The target is a DUF1254 domain-containing protein from Bacillota.

Target sequence: MITYANITPEFKDVVTPNVDTVYCAAFLELSQKPVVLSVPDTDDRYYEVQMMDAYTNTFASVGRRTTGTKAGQFAIVGPDWKGVLPSGLKAIKSPTNTAWLVGRVLSKGSHDEEEARRILRQITLTALGHEPAYRKTG

Starting minibinder sequence: SLEEIRRLQLEIANLMIALLREVRSEEHRERINELIMTIFFAALDYQEMDKSSPRAVRRDIRRLRRIIRRQRRLLAAIRAANAQ

Structure prediction before any mutation:
């Protein structure tokens, strides 16, 4: 089961988070089906989706410094799932069936915040086999 | 102990799934968002703490138990509101 929550810009005034970043978060239950993360082409804008297991250990990261800024899809797979992924779909294995993600997109001040949020809204999670047709990368 | 921290971390993650499944109101969702940020900063502190220090471990256990109490109170409030 997919569970999703948005972290509003008001949280970026907290001491640690960067004030020029918009955030989202999701908590995933992976025991029954993989979850497909879909990311848009961000046009070289910095973003990251940090993935943590139930014990708060980071096990993967998707974003400009790791997988790049082109559109993509990644199947997040729990440790107990035994099925077969569609050909070409990249797999990311979670050590635990409960996992959580923190996504962030660079915003260059208040004038740029709406564009950053538009990109953030295109970062999506769907159950395997229920993903919409995804936009092809060039 | 580190084993106790691991049990509490798993409980926090599972309570968050329950909260997000059951929330229906914007007010309660705002409280969940506050909890998400608290949990995120607790995770950063855990990642940097001296895990061989009994004092640091006890401090983290107390912090995680406080988060769980907040989650349980909020879940009860959500369930009561949903039952009306």
């Amino acid at each position: 089961m997919i569970t999703y929550a948005n972290i509003t810009p008001e949280f970026k005034d907290v001491v640690t988070p960067n004030v020029d970043t918009v955030y989202c978060a999701a908590f995933l239950e992976l025991s029954q089906k993989p979850v497909v993360l879909s990311v848009p082409d961000t046009d070289d804008r910095y973003y990251e989706v940090q993935m943590m297991d139930a014990y708060t250990n980071t096990f993967a990261s998707v974003g400009r410094r790791t997988t790049g800024t082109k559109a993509g899809q990644f199947a997040i797979v729990g440790p107990d799932w035994k099925g077969v992924l569609p050909s070409g779909l990249k797999a990311i294995k979670s050590p635990t069936n409960t996992a959580w993600l923190v996504g962030r997109v660079l915003s260059k001040g208040s004038h740029d915040e709406e564009e950053a949020r538009r990109i953030l809204r295109q970062i999506t999670l769907t159950a395997l086999g229920h993903e919409p047709a995804y936009r092809k990368t060039g | 102990s580190l084993e106790e921290i691991r049990r509490l971390q798993l409980e926090i993650a599972n309570l968050m799934i329950a909260l997000l499944r059951e929330v229906r109101s914007e007010e309660h969702r705002e409280r969940i968002n506050e909890l998400i940020m608290t949990i995120f900063f607790a995770a950063l502190d855990y990642q940097e703490m001296d895990k061989s220090s009994p004092r640091a471990v006890r401090r983290d256990i107390r912090r995680l138990r406080r988060i769980i109490r907040r989650q349980r109170r909020l879940l009860a409030a959500i369930r009561a509101a949903n039952a009306q």

None of these binders has been made or tested, so every structure and every effect on binding is a prediction.

## Round 1

Q: What does Phe41Pro, in the binder's second helix, do to binding?

A: The variant is predicted to bind more weakly, and the starting design remains the parent sequence. Phe41 rests against the target's Pro17, whereas proline finds no lasting partner. Proline also lacks the backbone hydrogen that a helix needs, so local strain may add to the cost of removing the aromatic ring.

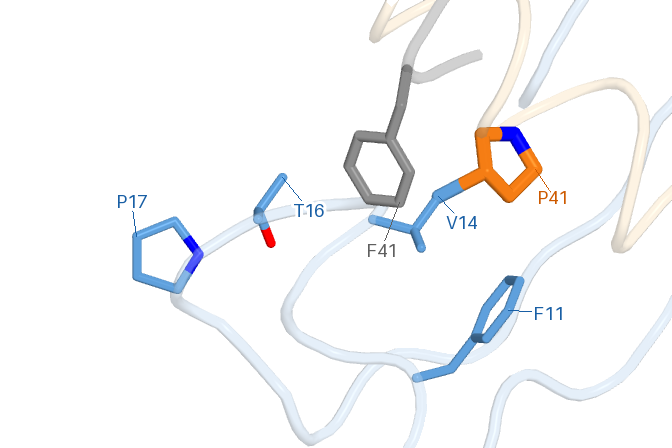
Phe41Pro beside target Phe11, Val14, Thr16 and Pro17, with the old side chain gray, the new one orange and the target's residues blue. The close-ups each come from a single predicted structure, whose polar contacts are dashed; only those that persist from model to model count as bonds in the text.

## Round 2

Q: How does Asn33His/Phe41Asn, both in the second helix, compare with the parent sequence?

A: Predicted binding is weaker, and the pair is dropped. Asn33 only grazes the target's Ala5 and Asn6, and His33 makes no consistent contact. The small, polar Asn41 loses the contact with target Pro17, although binder Phe40 gains one with target Met52. Losing the ring at 41 is a plausible cause, as in round 1, but the two changes cannot be separated.

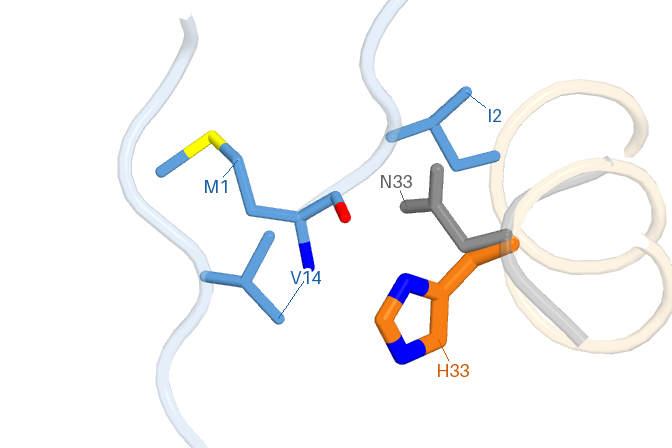
Asn33His near target Met1, Ile2 and Val14, with the old binder overlaid on the new pose.

## Round 3

Q: What follows from Gln9His/Asn14Asp in the first helix?

A: This design is predicted to bind much more weakly and is discarded. In the parent sequence, Gln9 lies against the target's loop residue Tyr55, and Asn14 brushes target Thr98. The variant cannot be placed on the target with confidence, so there are no reliable new contacts to explain the loss or assign it to either change.

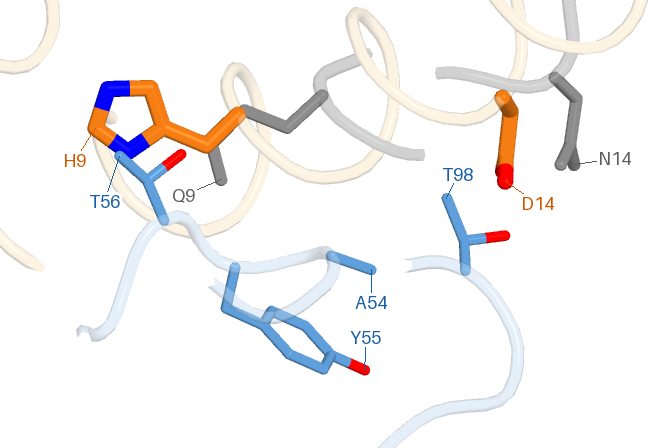
Gln9His/Asn14Asp with target Ala54, Tyr55, Thr56 and Thr98.

## Round 4

Q: How does the binder fare with Ala13Asp, in the first helix?

A: It is predicted to bind more tightly and becomes the parent sequence. Ala13 hardly reaches Phe27 and Thr98 on the target's strands. Aspartate sits against both and forms hydrogen bonds with target Thr98 and Trp100. A short carboxylate is well suited to accept bonds from a threonine hydroxyl and a tryptophan ring NH, which probably explains the gain.

Along the second helix, binder Phe40 picks up target Ala25 and binder Gln47 settles against target Thr56, while binder Ala43 trades target Trp100 for Met52.

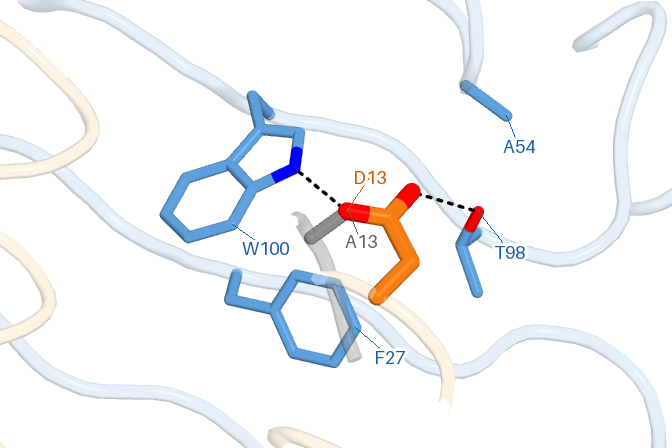
Ala13Asp with target Phe27, Ala54, Thr98 and Trp100.

## Round 5

Q: What is the effect of Phe40Arg in the second helix?

A: The binder is predicted to bind far more weakly, so the parent sequence stands. Phe40 lies across the target's strand residues Tyr23, Ala25 and Val102. Arginine keeps the latter two but loses Tyr23. This patch is largely nonpolar, and the likely penalty is pressing a large charged group against it with no partner to replace the surrounding water.

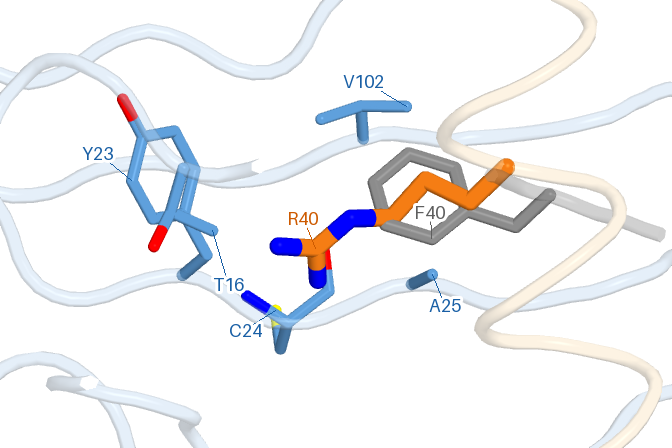
Phe40Arg with target Thr16, Tyr23, Cys24, Ala25 and Val102.

## Round 6

Q: What happens with Ala43Lys, also in the second helix?

A: Much tighter binding is predicted, and the change joins Asp13 in the parent sequence. Ala43 touches only the target's Met52. Lysine extends along Met52, Thr56 and Trp100 and makes a hydrogen bond to Thr56. Both parts of the side chain appear useful: its hydrocarbon stem can cover nonpolar surface, while its amino tip has a polar partner.

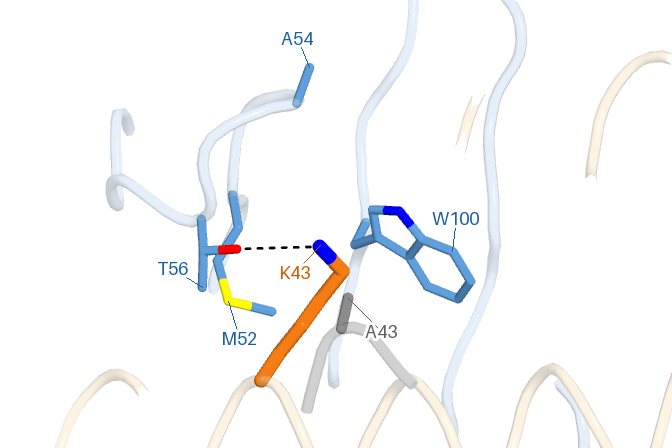
Ala43Lys with target Met52, Ala54, Thr56 and Trp100.

## Round 7

Q: How does Gln9His/Phe40Gly, one change in each of the first two helices, turn out?

A: The pair is predicted to bind more tightly, and both changes enter the parent sequence. Gln9 leans on target Tyr55 and hydrogen-bonds to target Thr56; histidine keeps a bond to Thr56 and now rests against that residue instead. Gly40 gives up the ring's contacts with target Tyr23 and Ala25 and only skims Val102.

The binder shifts, bringing its Ile36 onto target Ala26 and its Met37 onto target Tyr23 and Cys24. Removing bulk at 40 may let the helix settle onto the strands, though neither change is tried alone. His9 is evidently acceptable here, which casts suspicion on Asp14 in round 3, although the parent sequence was different then.

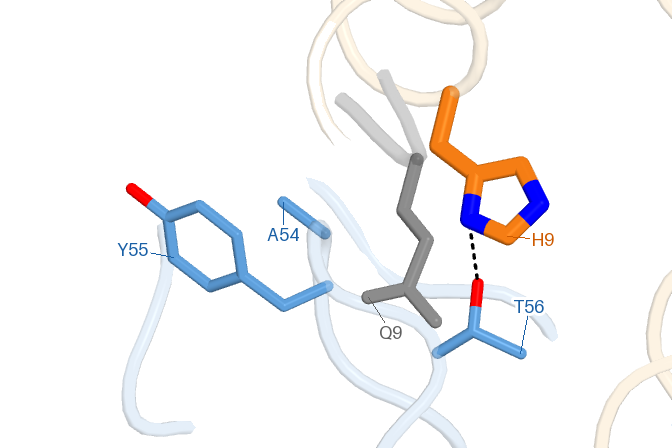
Gln9His with target Ala54, Tyr55 and Thr56.

## Round 8

Q: What does Asp13Tyr do in the first helix?

A: It is predicted to make the design bind much more weakly, and Asp13 stays. Tyrosine still touches target Phe27 and Thr98, but it loses the contact with Trp100 and the hydrogen bonds to Thr98 and Trp100. The binder also moves, breaking the bond from its His9 to target Thr56 and lifting its Gln47 off that residue. The ring is probably too large for a site that suits a short polar group.

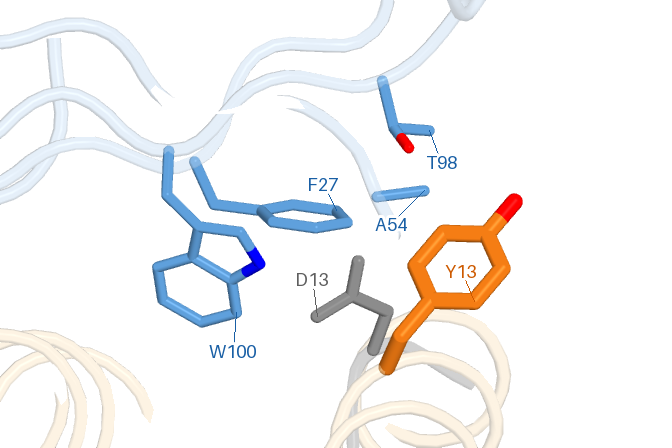
Asp13Tyr with target Phe27, Ala54, Thr98 and Trp100.

## Round 9

Q: Glu34Lys reverses a charge on the second helix. What is the result?

A: Predicted binding is about the same, and the parent sequence is kept. Glu34 has only a glancing contact with the target's Phe11, and lysine has no regular partner. Binder Gln47 stops nestling against target Thr56, with no evident cost. Position 34 seems too peripheral for its charge to matter.

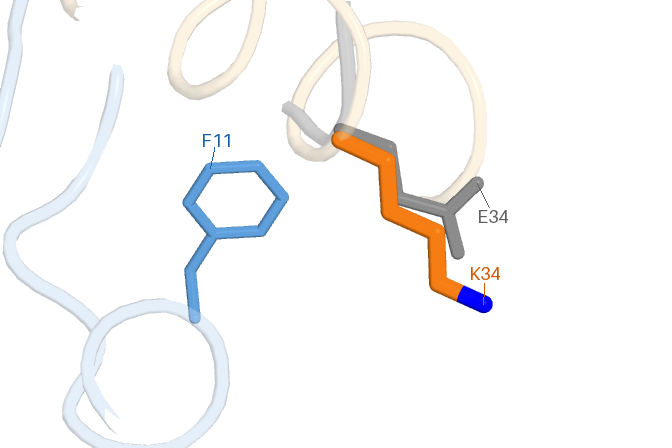
Glu34Lys near target Phe11.

## Round 10

Q: How does Arg29Tyr, early in the second helix, affect binding?

A: The variant is predicted to bind about as tightly as the parent sequence and is not adopted. Arg29 just brushes target Tyr4, while tyrosine lies against target Tyr134. That new aromatic contact brings no clear gain, perhaps because it sits at the exposed rim of the interface.

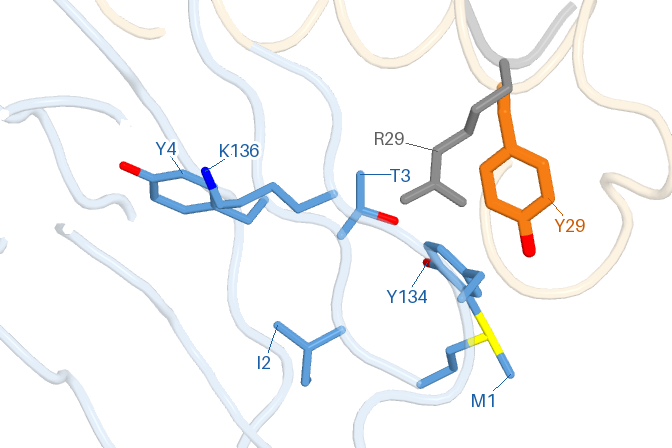
Arg29Tyr with target Met1, Ile2, Thr3, Tyr4, Tyr134 and Lys136.

## Round 11

Q: What comes of Gln47Leu, further along the second helix?

A: Binding is predicted to be essentially unchanged, and Gln47 is retained. Glutamine hydrogen-bonds to the target's Gln50 and Thr58 and to the backbone of Thr56, while lying against Met52 and Thr56. Leucine preserves only the packing. Its greater hydrophobicity may offset the missing bonds, or those bonds may be worth little more than bonds to water.

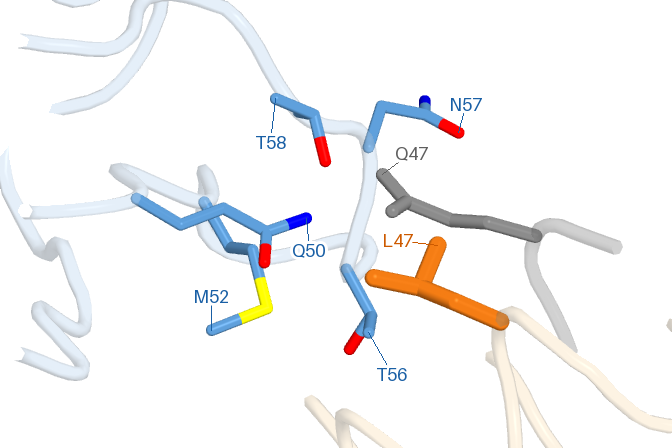
Gln47Leu with target Gln50, Met52, Thr56, Asn57 and Thr58.

## Round 12

Q: Where does Asp13Ser/Ile17Ala, both in the first helix, leave the design?

A: It is predicted to bind about as well as the parent sequence, which stays in place. Serine gives up aspartate's packing and its bond to target Thr98, but still bonds to Trp100. It also meets target Ala54 and bonds to its backbone. Ala17 keeps isoleucine's contact with target Phe27 but no longer reaches Glu29.

Binder His9, Ile12 and Arg21 gain contacts with target Tyr55, Trp100 and Ile2, respectively, while binder Gln47 loses hold of target Met52 and Thr56. These gains and losses may cancel. At least alongside Ala17, position 13 can do without a charge.

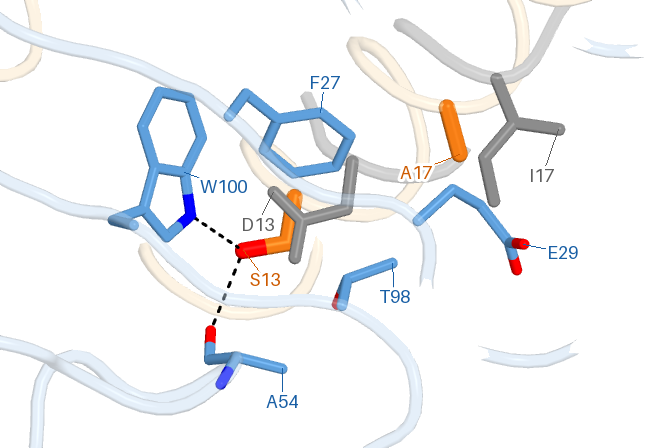
Asp13Ser/Ile17Ala with target Phe27, Glu29, Ala54, Thr98 and Trp100.

## Round 13

Q: What is the outcome of Asn33Leu/Phe41His in the second helix?

A: The design is predicted to bind more weakly and is set aside. Leu33 reaches target Lys12, where asparagine has no stable contact. Phe41 by now rests on target Tyr23, and histidine does likewise. However, the binder shifts: its His9 loses the bond to target Thr56, and its Gln47 loses both the bond to target Gln50 and the packing against Thr56. That disturbance may explain the decline, though either change could be responsible.

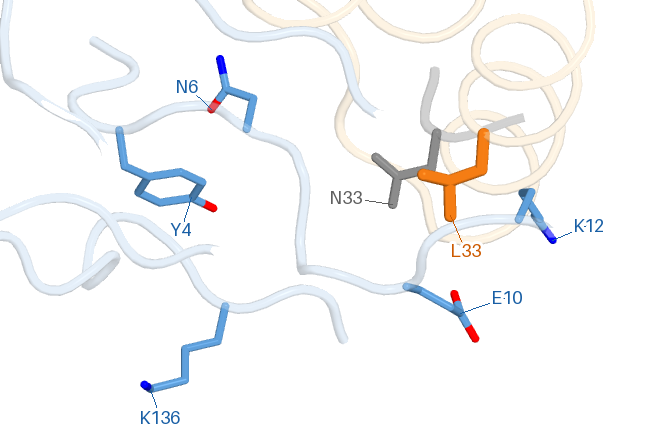
Asn33Leu with target Tyr4, Asn6, Glu10, Lys12 and Lys136.

## Round 14

Q: Glu34Asp shortens an acidic side chain on the second helix. How does it fare?

A: No appreciable difference in binding is predicted, so Glu34 remains. The faint contact with target Phe11 disappears and nothing replaces it. As in round 9, that contact appears to contribute little.

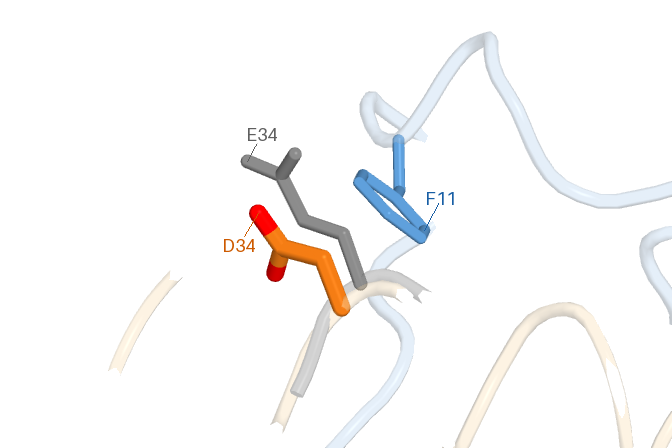
Glu34Asp near target Phe11.

## Round 15

Q: What happens when Arg29Glu/Glu34Lys swaps two charges on the second helix?

A: This variant is predicted to bind with much the same strength, and neither change is carried forward. The marginal contacts of Arg29 with target Tyr4 and of Glu34 with target Phe11 vanish, and neither new residue engages the target. Since Glu34Lys alone is neutral, the charge at 29 probably matters little too.

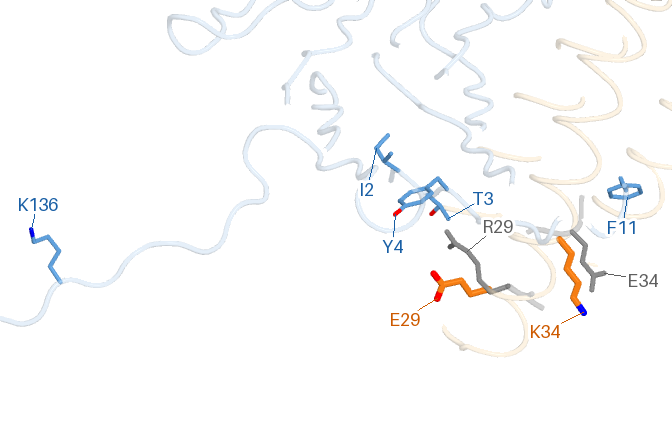
Arg29Glu/Glu34Lys with target Ile2, Thr3, Tyr4, Phe11 and Lys136.

## Round 16

Q: How does Arg29Met/Ile39Met, both in the second helix, compare?

A: Predicted binding stays level, and the parent sequence is unaltered. Met29 loses arginine's light touch on target Tyr4, while Met39 lies against target Trp100 just as isoleucine does. Binder His9 sits less closely against target Thr56. One nonpolar side chain seems able to stand in for another at 39.

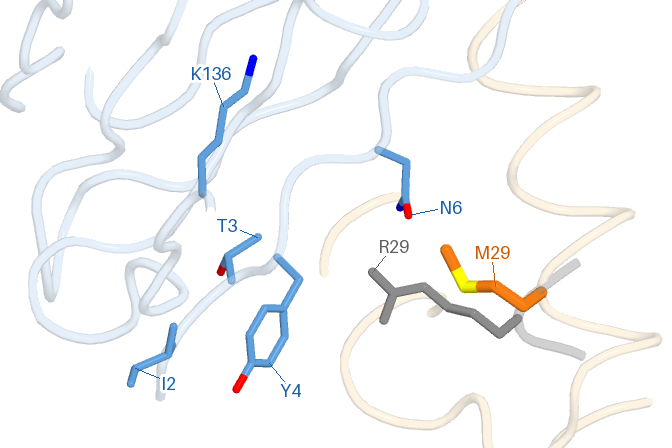
Arg29Met with target Ile2, Thr3, Tyr4, Asn6 and Lys136.

## Round 17

Q: What does Asp13Asn/Leu44Lys, in the first and second helices respectively, do?

A: The pair is predicted to bind more weakly and is not kept. Asparagine preserves the hydrogen bonds to target Thr98 and Trp100 but packs against only Phe27, and binder Ile17 loses target Glu29. Lys44 touches target Val102 as leucine does, yet brings a positive charge close to the target's Arg104. Repulsion there is a reasonable explanation, though the looser fit at 13 may share the blame.

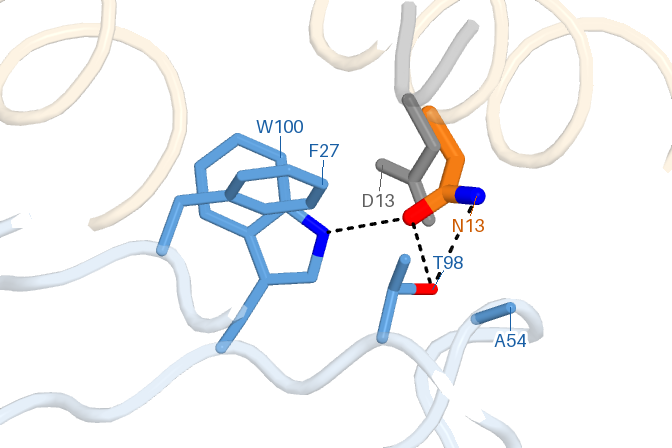
Asp13Asn with target Phe27, Ala54, Thr98 and Trp100.

## The resulting design

The best design overall comes from round 7 and carries Gln9His/Ala13Asp/Phe40Gly/Ala43Lys. It is predicted to bind much more tightly than the starting design, with a confidently modelled interface.

Final sequence: SLEEIRRLHLEIDNLMIALLREVRSEEHRERINELIMTIGFAKLDYQEMDKSSPRAVRRDIRRLRRIIRRQRRLLAAIRAANAQ

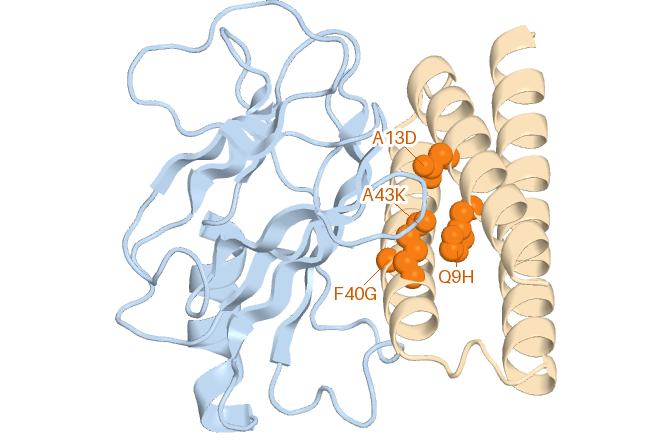
The final complex, with the target pale blue, the binder pale orange and the side chains that differ from the start shown as orange spheres.

## What this target wants

The predictions favor two helices that cover the target's strands around Phe27 and Trp100 and reach its Tyr55–Thr56 loop. Nonpolar binder residues supply the broad contact: Met16, Ile17, Leu20 and Ile36 around target Phe27, Ile39 on Trp100, Met37 and Phe41 on Tyr23, and Leu44 on Val102. At the loop, binder Arg6 and Leu10 meet Tyr55, while His9 and Tyr46 meet Thr56.

The clearest predicted gains come from polar side chains that both pack and form hydrogen bonds. Binder position 13 favors a short one that bonds to target Trp100, with aspartate also engaging Thr98. Position 43 favors lysine, long enough to span target Met52 and Trp100 and bond to Thr56. Glycine at 40 is favored in combination with His9. Position 47 accepts glutamine or leucine, and the peripheral positions 29 and 34 are indifferent to the changes tried.

The predictions argue against a bulky ring at binder position 13, arginine at 40 and proline at 41. With less certainty, because these changes come in pairs, they also discourage aspartate at 14, polar replacements for Phe41, especially alongside a change at 33, and a positive charge at 44 next to the target's Arg104.